# Side-chain replacements in a minibinder against an IrrE N-terminal-like domain-containing protein

The target was an IrrE N-terminal-like domain-containing protein, possibly a single domain of it.

Target sequence: MDDLLRLVEAQGLRVIERRGRTLGGYDHASRSIRLDPGMSARTRRSVLAHELGHATLGHTVTTTAALRRRQERQADAWAARLLITPAAYAAAEALRGTHRASLAFELGVTIELVIAFQELLQRIGDTTPLDPGMGTRQWAHRFAAA

Starting binder: SKEAEKIIKKAKKAVKEGKLEEILKLVKKARGNEEVISKILLAVLKNLEFNDKTEKLQEEIMKILRES

Modelled complex:
């Protein structure tokens, strides 16, 4: 959490605790992050990182559903990249297997961020082929070996 | 401060050029200055793709940031 607050402060962002239709939101015009006050610590950390991702990437309101979905995926990827390390992911996978809810619990994030992190790992594999002699878990261990 | 601004400017240039070792060198120069290190980290996370090398850089920057 301290790391997230440092980044929020470094960008001059305002955090407002207020209930809404969603657990959080980012308003580019006011440079404000909204967080629902009733969230668990795990959910709050993940939502704050997601909204910080919108702010960092400069996302604004879009009227196109496809663009909106892309922005949401980008914000999740950004938050997952920030909150999850490959070493921590590898350790969690070794302990819990690949079940997403179990991984989310072990990593202290939402399931959405686990999914986003798995997608980040897959993209690396698509652009940087893994060693043929390694098993199916080599994705998570790639950064630990490096 | 003017020293902090110079470090941030150099770091943003190094991010644009993909010079990962230079970025880390500048982060180490800024040790103890959470604002400068945070701004460099944000530039990295905004502008560099996630891969083996940039993830390692990110982890090293986060480690130095937490020492503050």
């Amino acid at each position: 959490m301290d790391d997230l607050l440092r980044l929020v402060e470094a960008q001059g962002l305002r955090v407002i605790e207020r209930r809404g239709r969603t657990l959080g939101g980012y308003d580019h015009a006011s440079r404000s992050i909204r967080l629902d006050p009733g969230m668990s610590a795990r959910t709050r950390r993940s939502v704050l990182a997601h909204e910080l991702g919108h702010a960092t990437l400069g996302h604004t309101v879009t009227t196109t559903a496809a663009l909106r979905r892309r922005q949401e995926r980008q914000a999740d990827a950004w938050a997952a990249r920030l909150l999850i390390t490959p070493a921590a992911y590898a350790a969690a996978e070794a302990l819990r297997g690949t079940h997403r809810a179990s991984l989310a619990f072990e990593l202290g994030v939402t399931i959405e961020l686990v999914i986003a992190f798995q997608e980040l790992l897959q993209r690396i594999g698509d652009t940087t082929p893994l060693d043929p002699g390694m098993g199916t878990r080599q994705w998570a261990h790639r950064f630990a070996a490096a | 401060s003017k020293e902090a601004e110079k470090i941030i400017k150099k770091a943003k240039k190094a991010v644009k050029e993909g010079k990962l070792e230079e970025i880390l060198k500048l982060v180490k120069k800024a040790r103890g200055n959470e604002e400068v290190i945070s701004k460099i980290l944000l530039a990295v996370l905004k502008n560099l793709e996630f891969n083996d090398k940039t993830e390692k850089l990110q982890e090293e920057i986060m480690k130095i940031l937490r020492e503050s």

All structures and outcomes here come from computed predictions, and none reflects a measured affinity.

## Helix 4 and the preceding loop

The first mutant, Arg66Gln in binder helix 4, was predicted to be harmful. Arg66 had rested against target Asp3 and formed a salt bridge with it. Glutamine kept the contact but offered only a hydrogen bond, so the positive charge probably mattered.

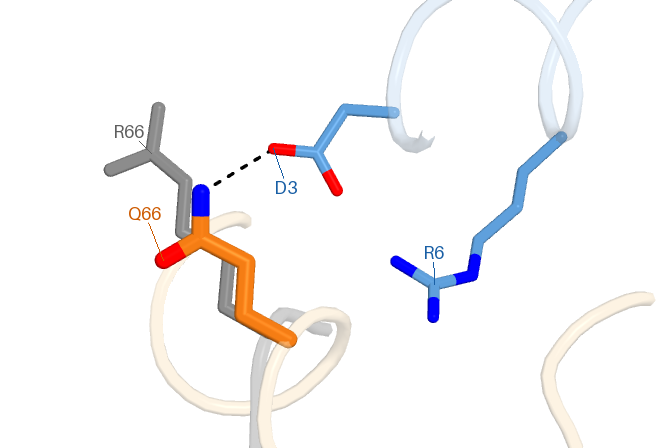
Arg66Gln near target Asp3 and Arg6, with the old side chain in gray, the new one in orange and target residues in blue. These views use one predicted model apiece and draw its polar contacts as dashes; the text goes by what most predictions agree on, which may be fewer bonds.

Leu48Arg, in the binder's loop, sharply reduced predicted binding relative to the starting design. Leu48 had made a backbone hydrogen bond to target Arg81, and the mutant could not be placed reliably on the target. Repulsion between the two arginines is one possible cause.

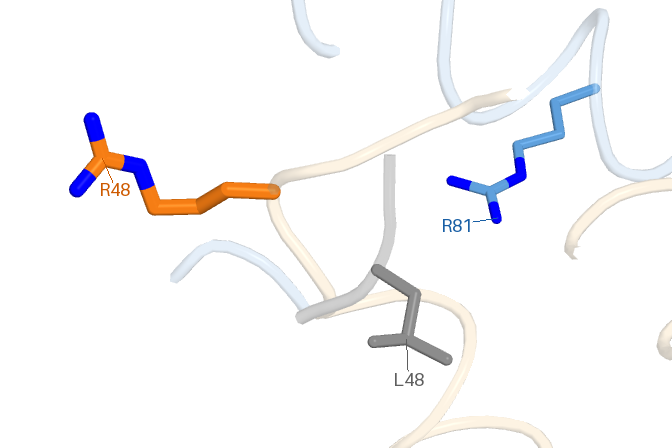
Leu48Arg laid onto the earlier design's pose, beside target Arg81.

Back in helix 4, Gln58Arg was predicted to be strongly deleterious. Gln58 had hydrogen-bonded to both the backbone and the side chain of target Arg81. Arginine kept the backbone bond but brought like charges together, which likely outweighed a new salt bridge from binder Glu55 to the same residue. The starting design stayed in place.

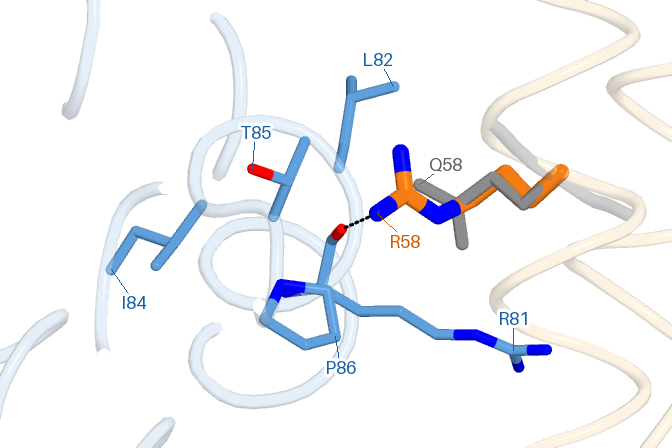
Gln58Arg with target Arg81, Leu82, Ile84, Thr85 and Pro86.

## The target-facing sides of helices 3 and 4

Leu42Phe, in helix 3, improved predicted binding and became the best design so far. Leucine had contacted target Leu7, Gln11 and Trp78, and the ring reached Leu52 and Thr56 as well, suggesting that it filled a largely nonpolar pocket more fully.

The surroundings shifted too. Binder Ser38 gained a hydrogen bond to target Gln11, and binder Leu45 and Lys46 met target Leu82 and Leu57, respectively. Binder Lys39, Leu41 and Met62 lost some packing.

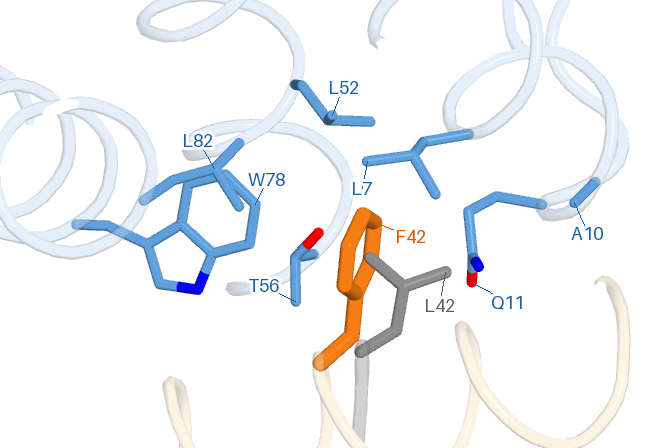
Leu42Phe among target Leu7, Gln11, Leu52, Thr56 and Trp78.

Added to that design, Glu35Gln in helix 3 was predicted to be neutral and was not kept. Glutamine sat against target Ala10, which glutamate had only grazed. Neither the closer contact nor the lost charge seemed to count for much.

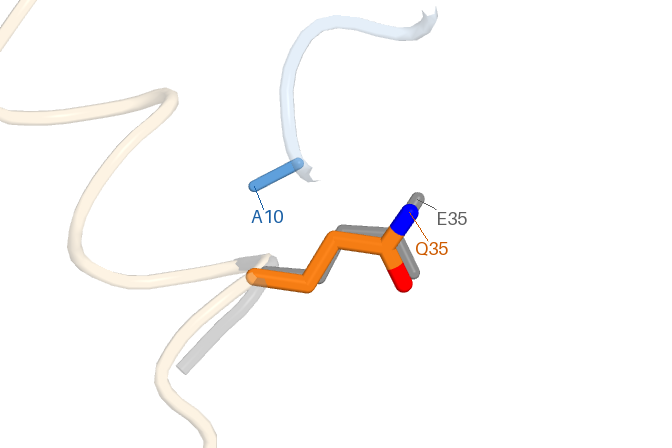
Glu35Gln beside target Ala10.

The same exchange in helix 4, Glu55Gln, was predicted to be beneficial and was carried forward. In the best design so far, Glu55 had leaned on target Pro86, whereas glutamine touched both Pro86 and Phe143. An uncharged amide is generally easier to bury than a carboxylate, which may explain the preference beside these nonpolar rings.

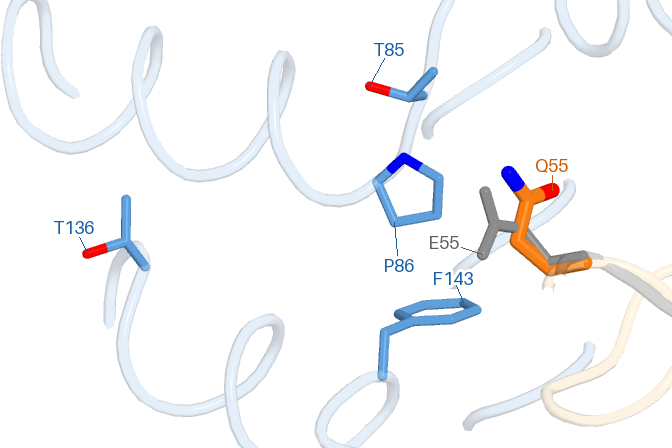
Glu55Gln with target Thr85, Pro86, Thr136 and Phe143.

With Gln58Asp, a turn further along, predicted binding was greatly reduced. Gln58 had still been bonded to the backbone of target Arg81, and the mutant gave no dependable binding arrangement. Aspartate is shorter and cannot normally donate a side-chain hydrogen bond. Together with the arginine result, this suggested a need for an uncharged donor with glutamine's reach.

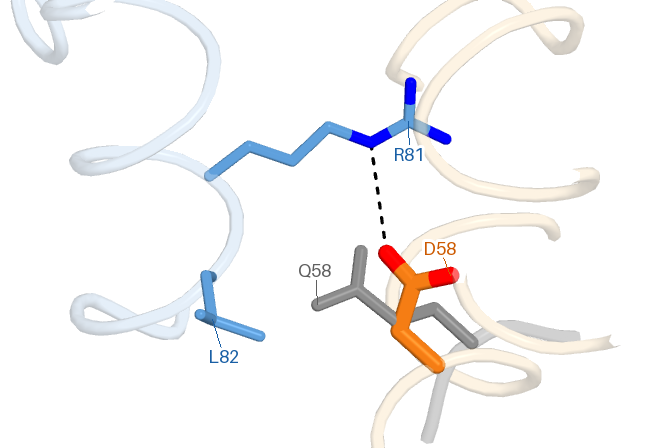
Gln58Asp near target Arg81 and Leu82.

Near the end of helix 4, Leu65Phe was predicted to be harmless. Leu65 had only brushed target Leu7, while phenylalanine lay against target Arg6 and Leu7 and made a backbone hydrogen bond to Arg6. Binder Leu41 and Met62 also gained packing. The extra contacts brought no evident advantage, and leucine stayed.

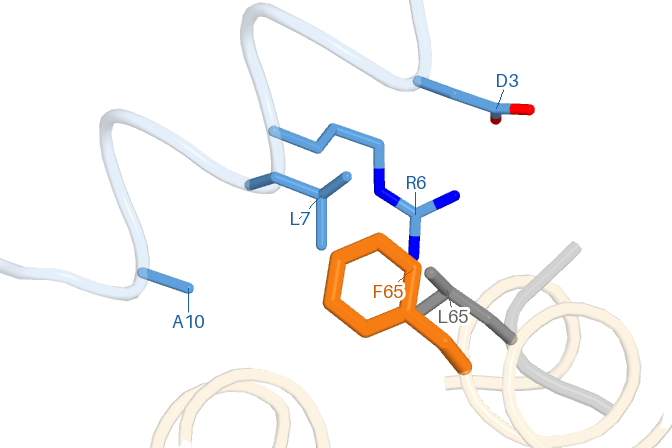
Leu65Phe with target Asp3, Arg6, Leu7 and Ala10.

Leu45Ile, in helix 3, was predicted to be helpful and joined Phe42 and Gln55 in the best design so far. Both isomers nestled against target Trp78, Arg81 and Leu82, with a backbone hydrogen bond to Arg81. The difference appeared a turn away, where binder Phe42 gained a backbone hydrogen bond to target Trp78. Isoleucine branches closer to the backbone and may have seated the helix more favorably.

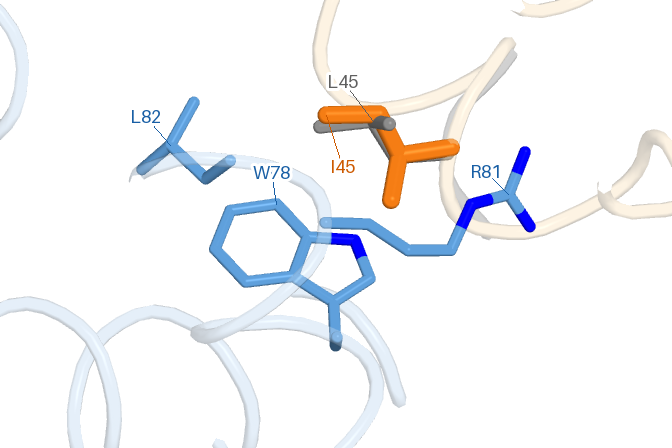
Leu45Ile against target Trp78, Arg81 and Leu82.

## The edges near target Ala10 and Phe143

Glu35Asp reduced predicted binding and was dropped. Both acids touched target Ala10 in this background, but the mutant lost the bond between binder Phe42 and target Trp78. Aspartate is a poorer helix former than glutamate or glutamine, so it may have unsettled helix 3.

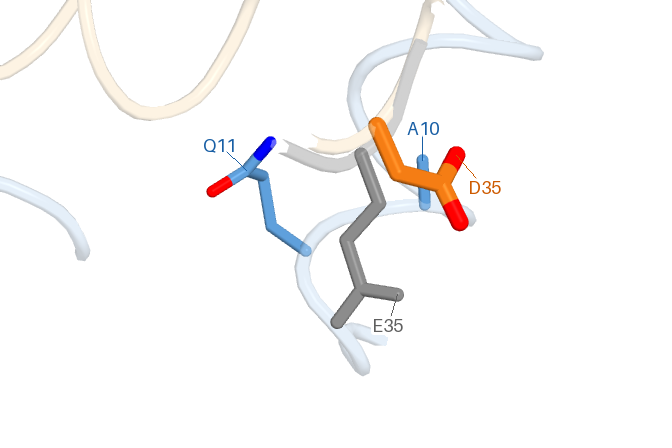
Glu35Asp beside target Ala10 and Gln11.

Early in helix 4, Asp52Ala left predicted binding unchanged and was not adopted. Asp52 had rested on target Phe143, while alanine only skimmed Phe143 and Ala146. The aspartate's contact therefore appeared dispensable.

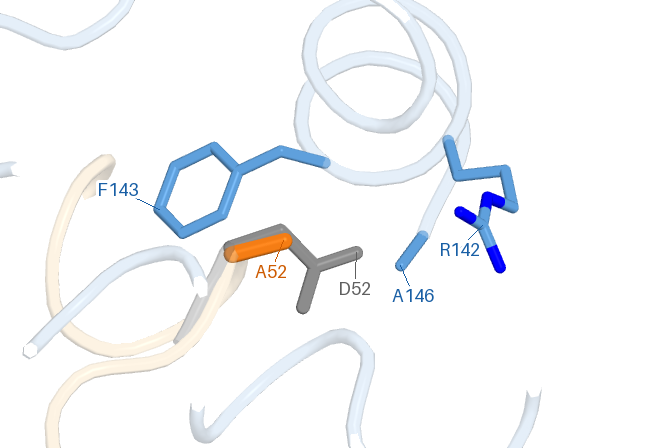
Asp52Ala near target Arg142, Phe143 and Ala146.

## Along helix 3

Ile45Tyr was predicted to be very harmful. Isoleucine had fitted against target Trp78, Arg81 and Leu82, but no trustworthy complex emerged with tyrosine. A site that accepted leucine and isoleucine probably lacked room for a long ring with a polar tip.

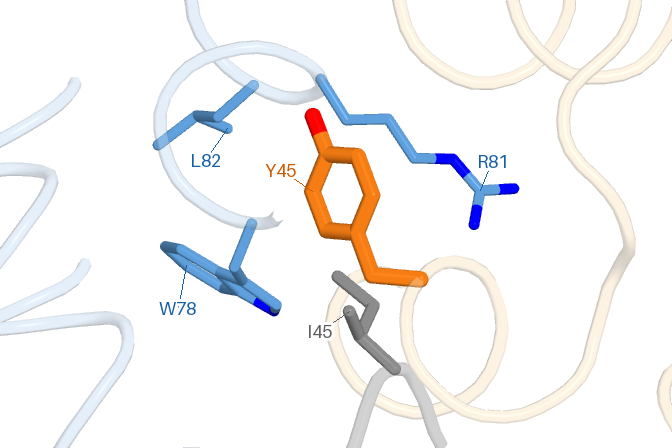
Ile45Tyr with target Trp78, Arg81 and Leu82.

For Glu35Ile, the prediction was neutral, and glutamate was retained. Isoleucine contacted target Ala10 just as glutamate had. Since acidic, amide and nonpolar side chains all served here, the aspartate penalty more likely came from its short, polar shape than from charge alone.

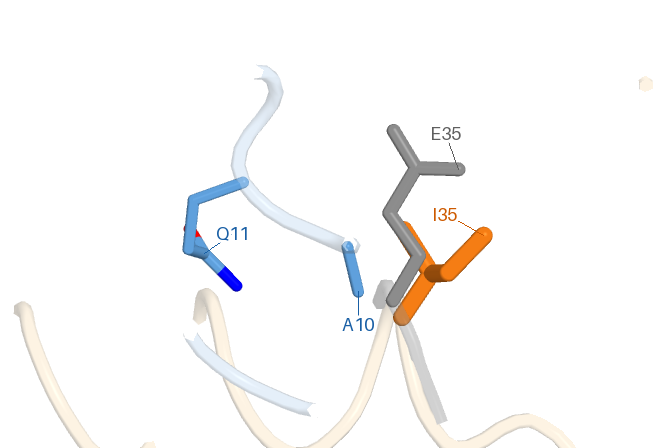
Glu35Ile beside target Ala10 and Gln11.

The replacement Lys39Leu was predicted to be highly deleterious. Both side chains made only glancing contact with target Gln11, although the mutant lost the bond from binder Phe42 to target Trp78. The contacts did not explain so large an effect.

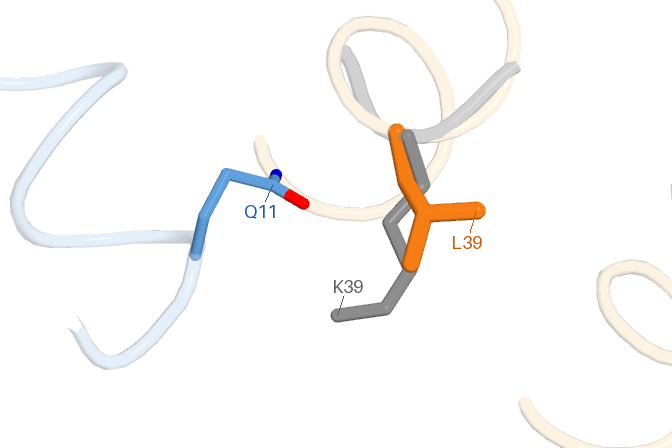
Lys39Leu near target Gln11.

After Leu41Phe, predicted binding was much reduced. Leu41 had scarcely reached target Leu82, yet the mutant had no well-defined position on the target. The larger ring may have crowded the interface or the binder's own helices.

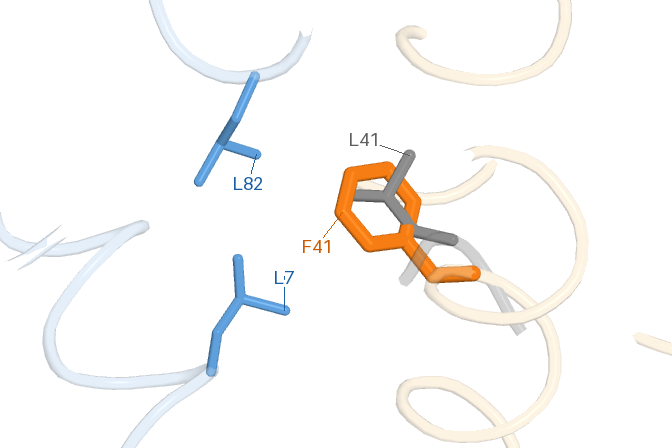
Leu41Phe with target Leu7 and Leu82.

Ser38Arg was predicted to be severely harmful. Arginine preserved serine's hydrogen bond to target Gln11 and added packing against target Leu7 and Ala10. However, binder Glu35 and Lys46 lost their packing against target Ala10 and Thr56, respectively, and binder Phe42 lost its bond to target Trp78. Losses spread along the helix suggested that the long side chain had nudged it out of place.

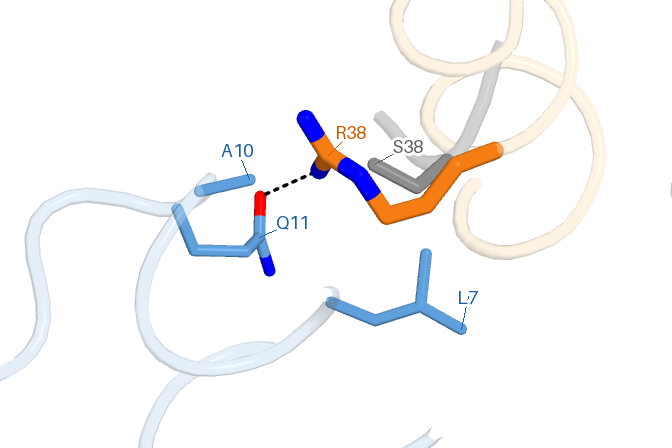
Ser38Arg among target Leu7, Ala10 and Gln11.

Phe42Tyr, which added a hydroxyl to the ring, greatly reduced predicted binding. Tyrosine still touched target Gln11, Leu52 and Trp78 and also reached Leu82. The backbone bond to Trp78 disappeared, though, and binder Gln55 parted from target Phe143. A pocket that accepted leucine and preferred phenylalanine probably penalized a buried polar group.

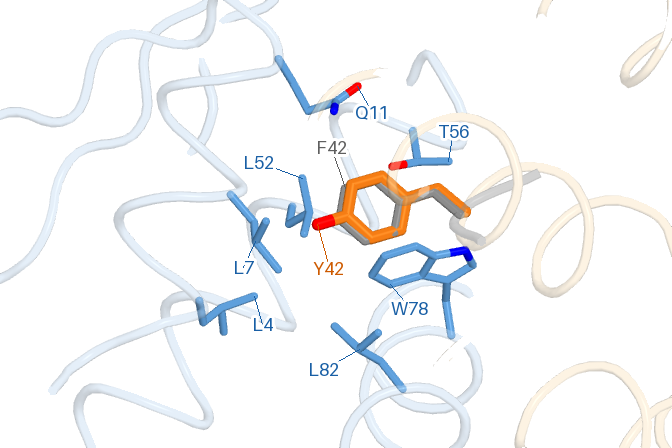
Phe42Tyr among target Leu7, Gln11, Leu52, Thr56, Trp78 and Leu82.

Leu41Val was predicted to be harmless, though it was not kept. Leucine's faint contact with target Leu82 gave way to no consistent target contact. Set beside the phenylalanine result, this suggested that the position contributed little directly but had little room to spare.

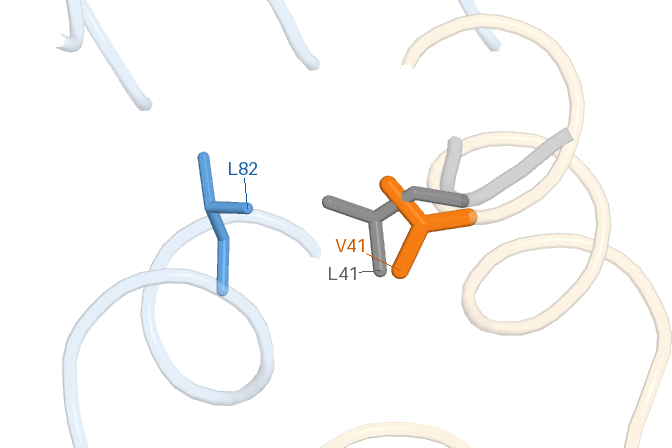
Leu41Val near target Leu82.

## The whole interface

The best design overall carried Leu42Phe, Leu45Ile and Glu55Gln. Its predicted binding was greatly improved over the start, and its interface was modelled with confidence.

Final binder: SKEAEKIIKKAKKAVKEGKLEEILKLVKKARGNEEVISKILFAVIKNLEFNDKTQKLQEEIMKILRES

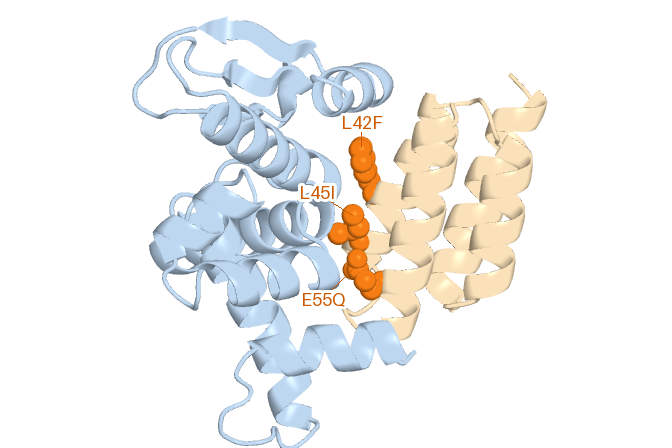
The final complex, with the target in pale blue, the binder in pale orange and the side chains from Leu42Phe, Leu45Ile and Glu55Gln as orange spheres.

The predictions favored closely fitted nonpolar side chains on binder helix 3: phenylalanine at 42 against target Gln11, Leu52 and Trp78, and isoleucine at 45 against target Trp78, Arg81 and Leu82. Binder Phe50 covered a further hydrophobic patch that included target Phe117, Leu120, Leu121 and Ile124, but its contribution was never tested by replacement.

Around this core, they favored uncharged polar residues: serine at 38 for target Gln11, glutamine at 55 for target Pro86 and Phe143, and glutamine at 58 for the backbone of target Arg81. They also favored keeping binder Lys39, Leu48 and Arg66, while positions 35, 52 and 65 allowed some variation.

The binder choices to avoid, according to the predictions, were arginine at 48 or 58 near target Arg81, aspartate at 35 or 58, tyrosine at 42 or 45, and added bulk at 38 or 41.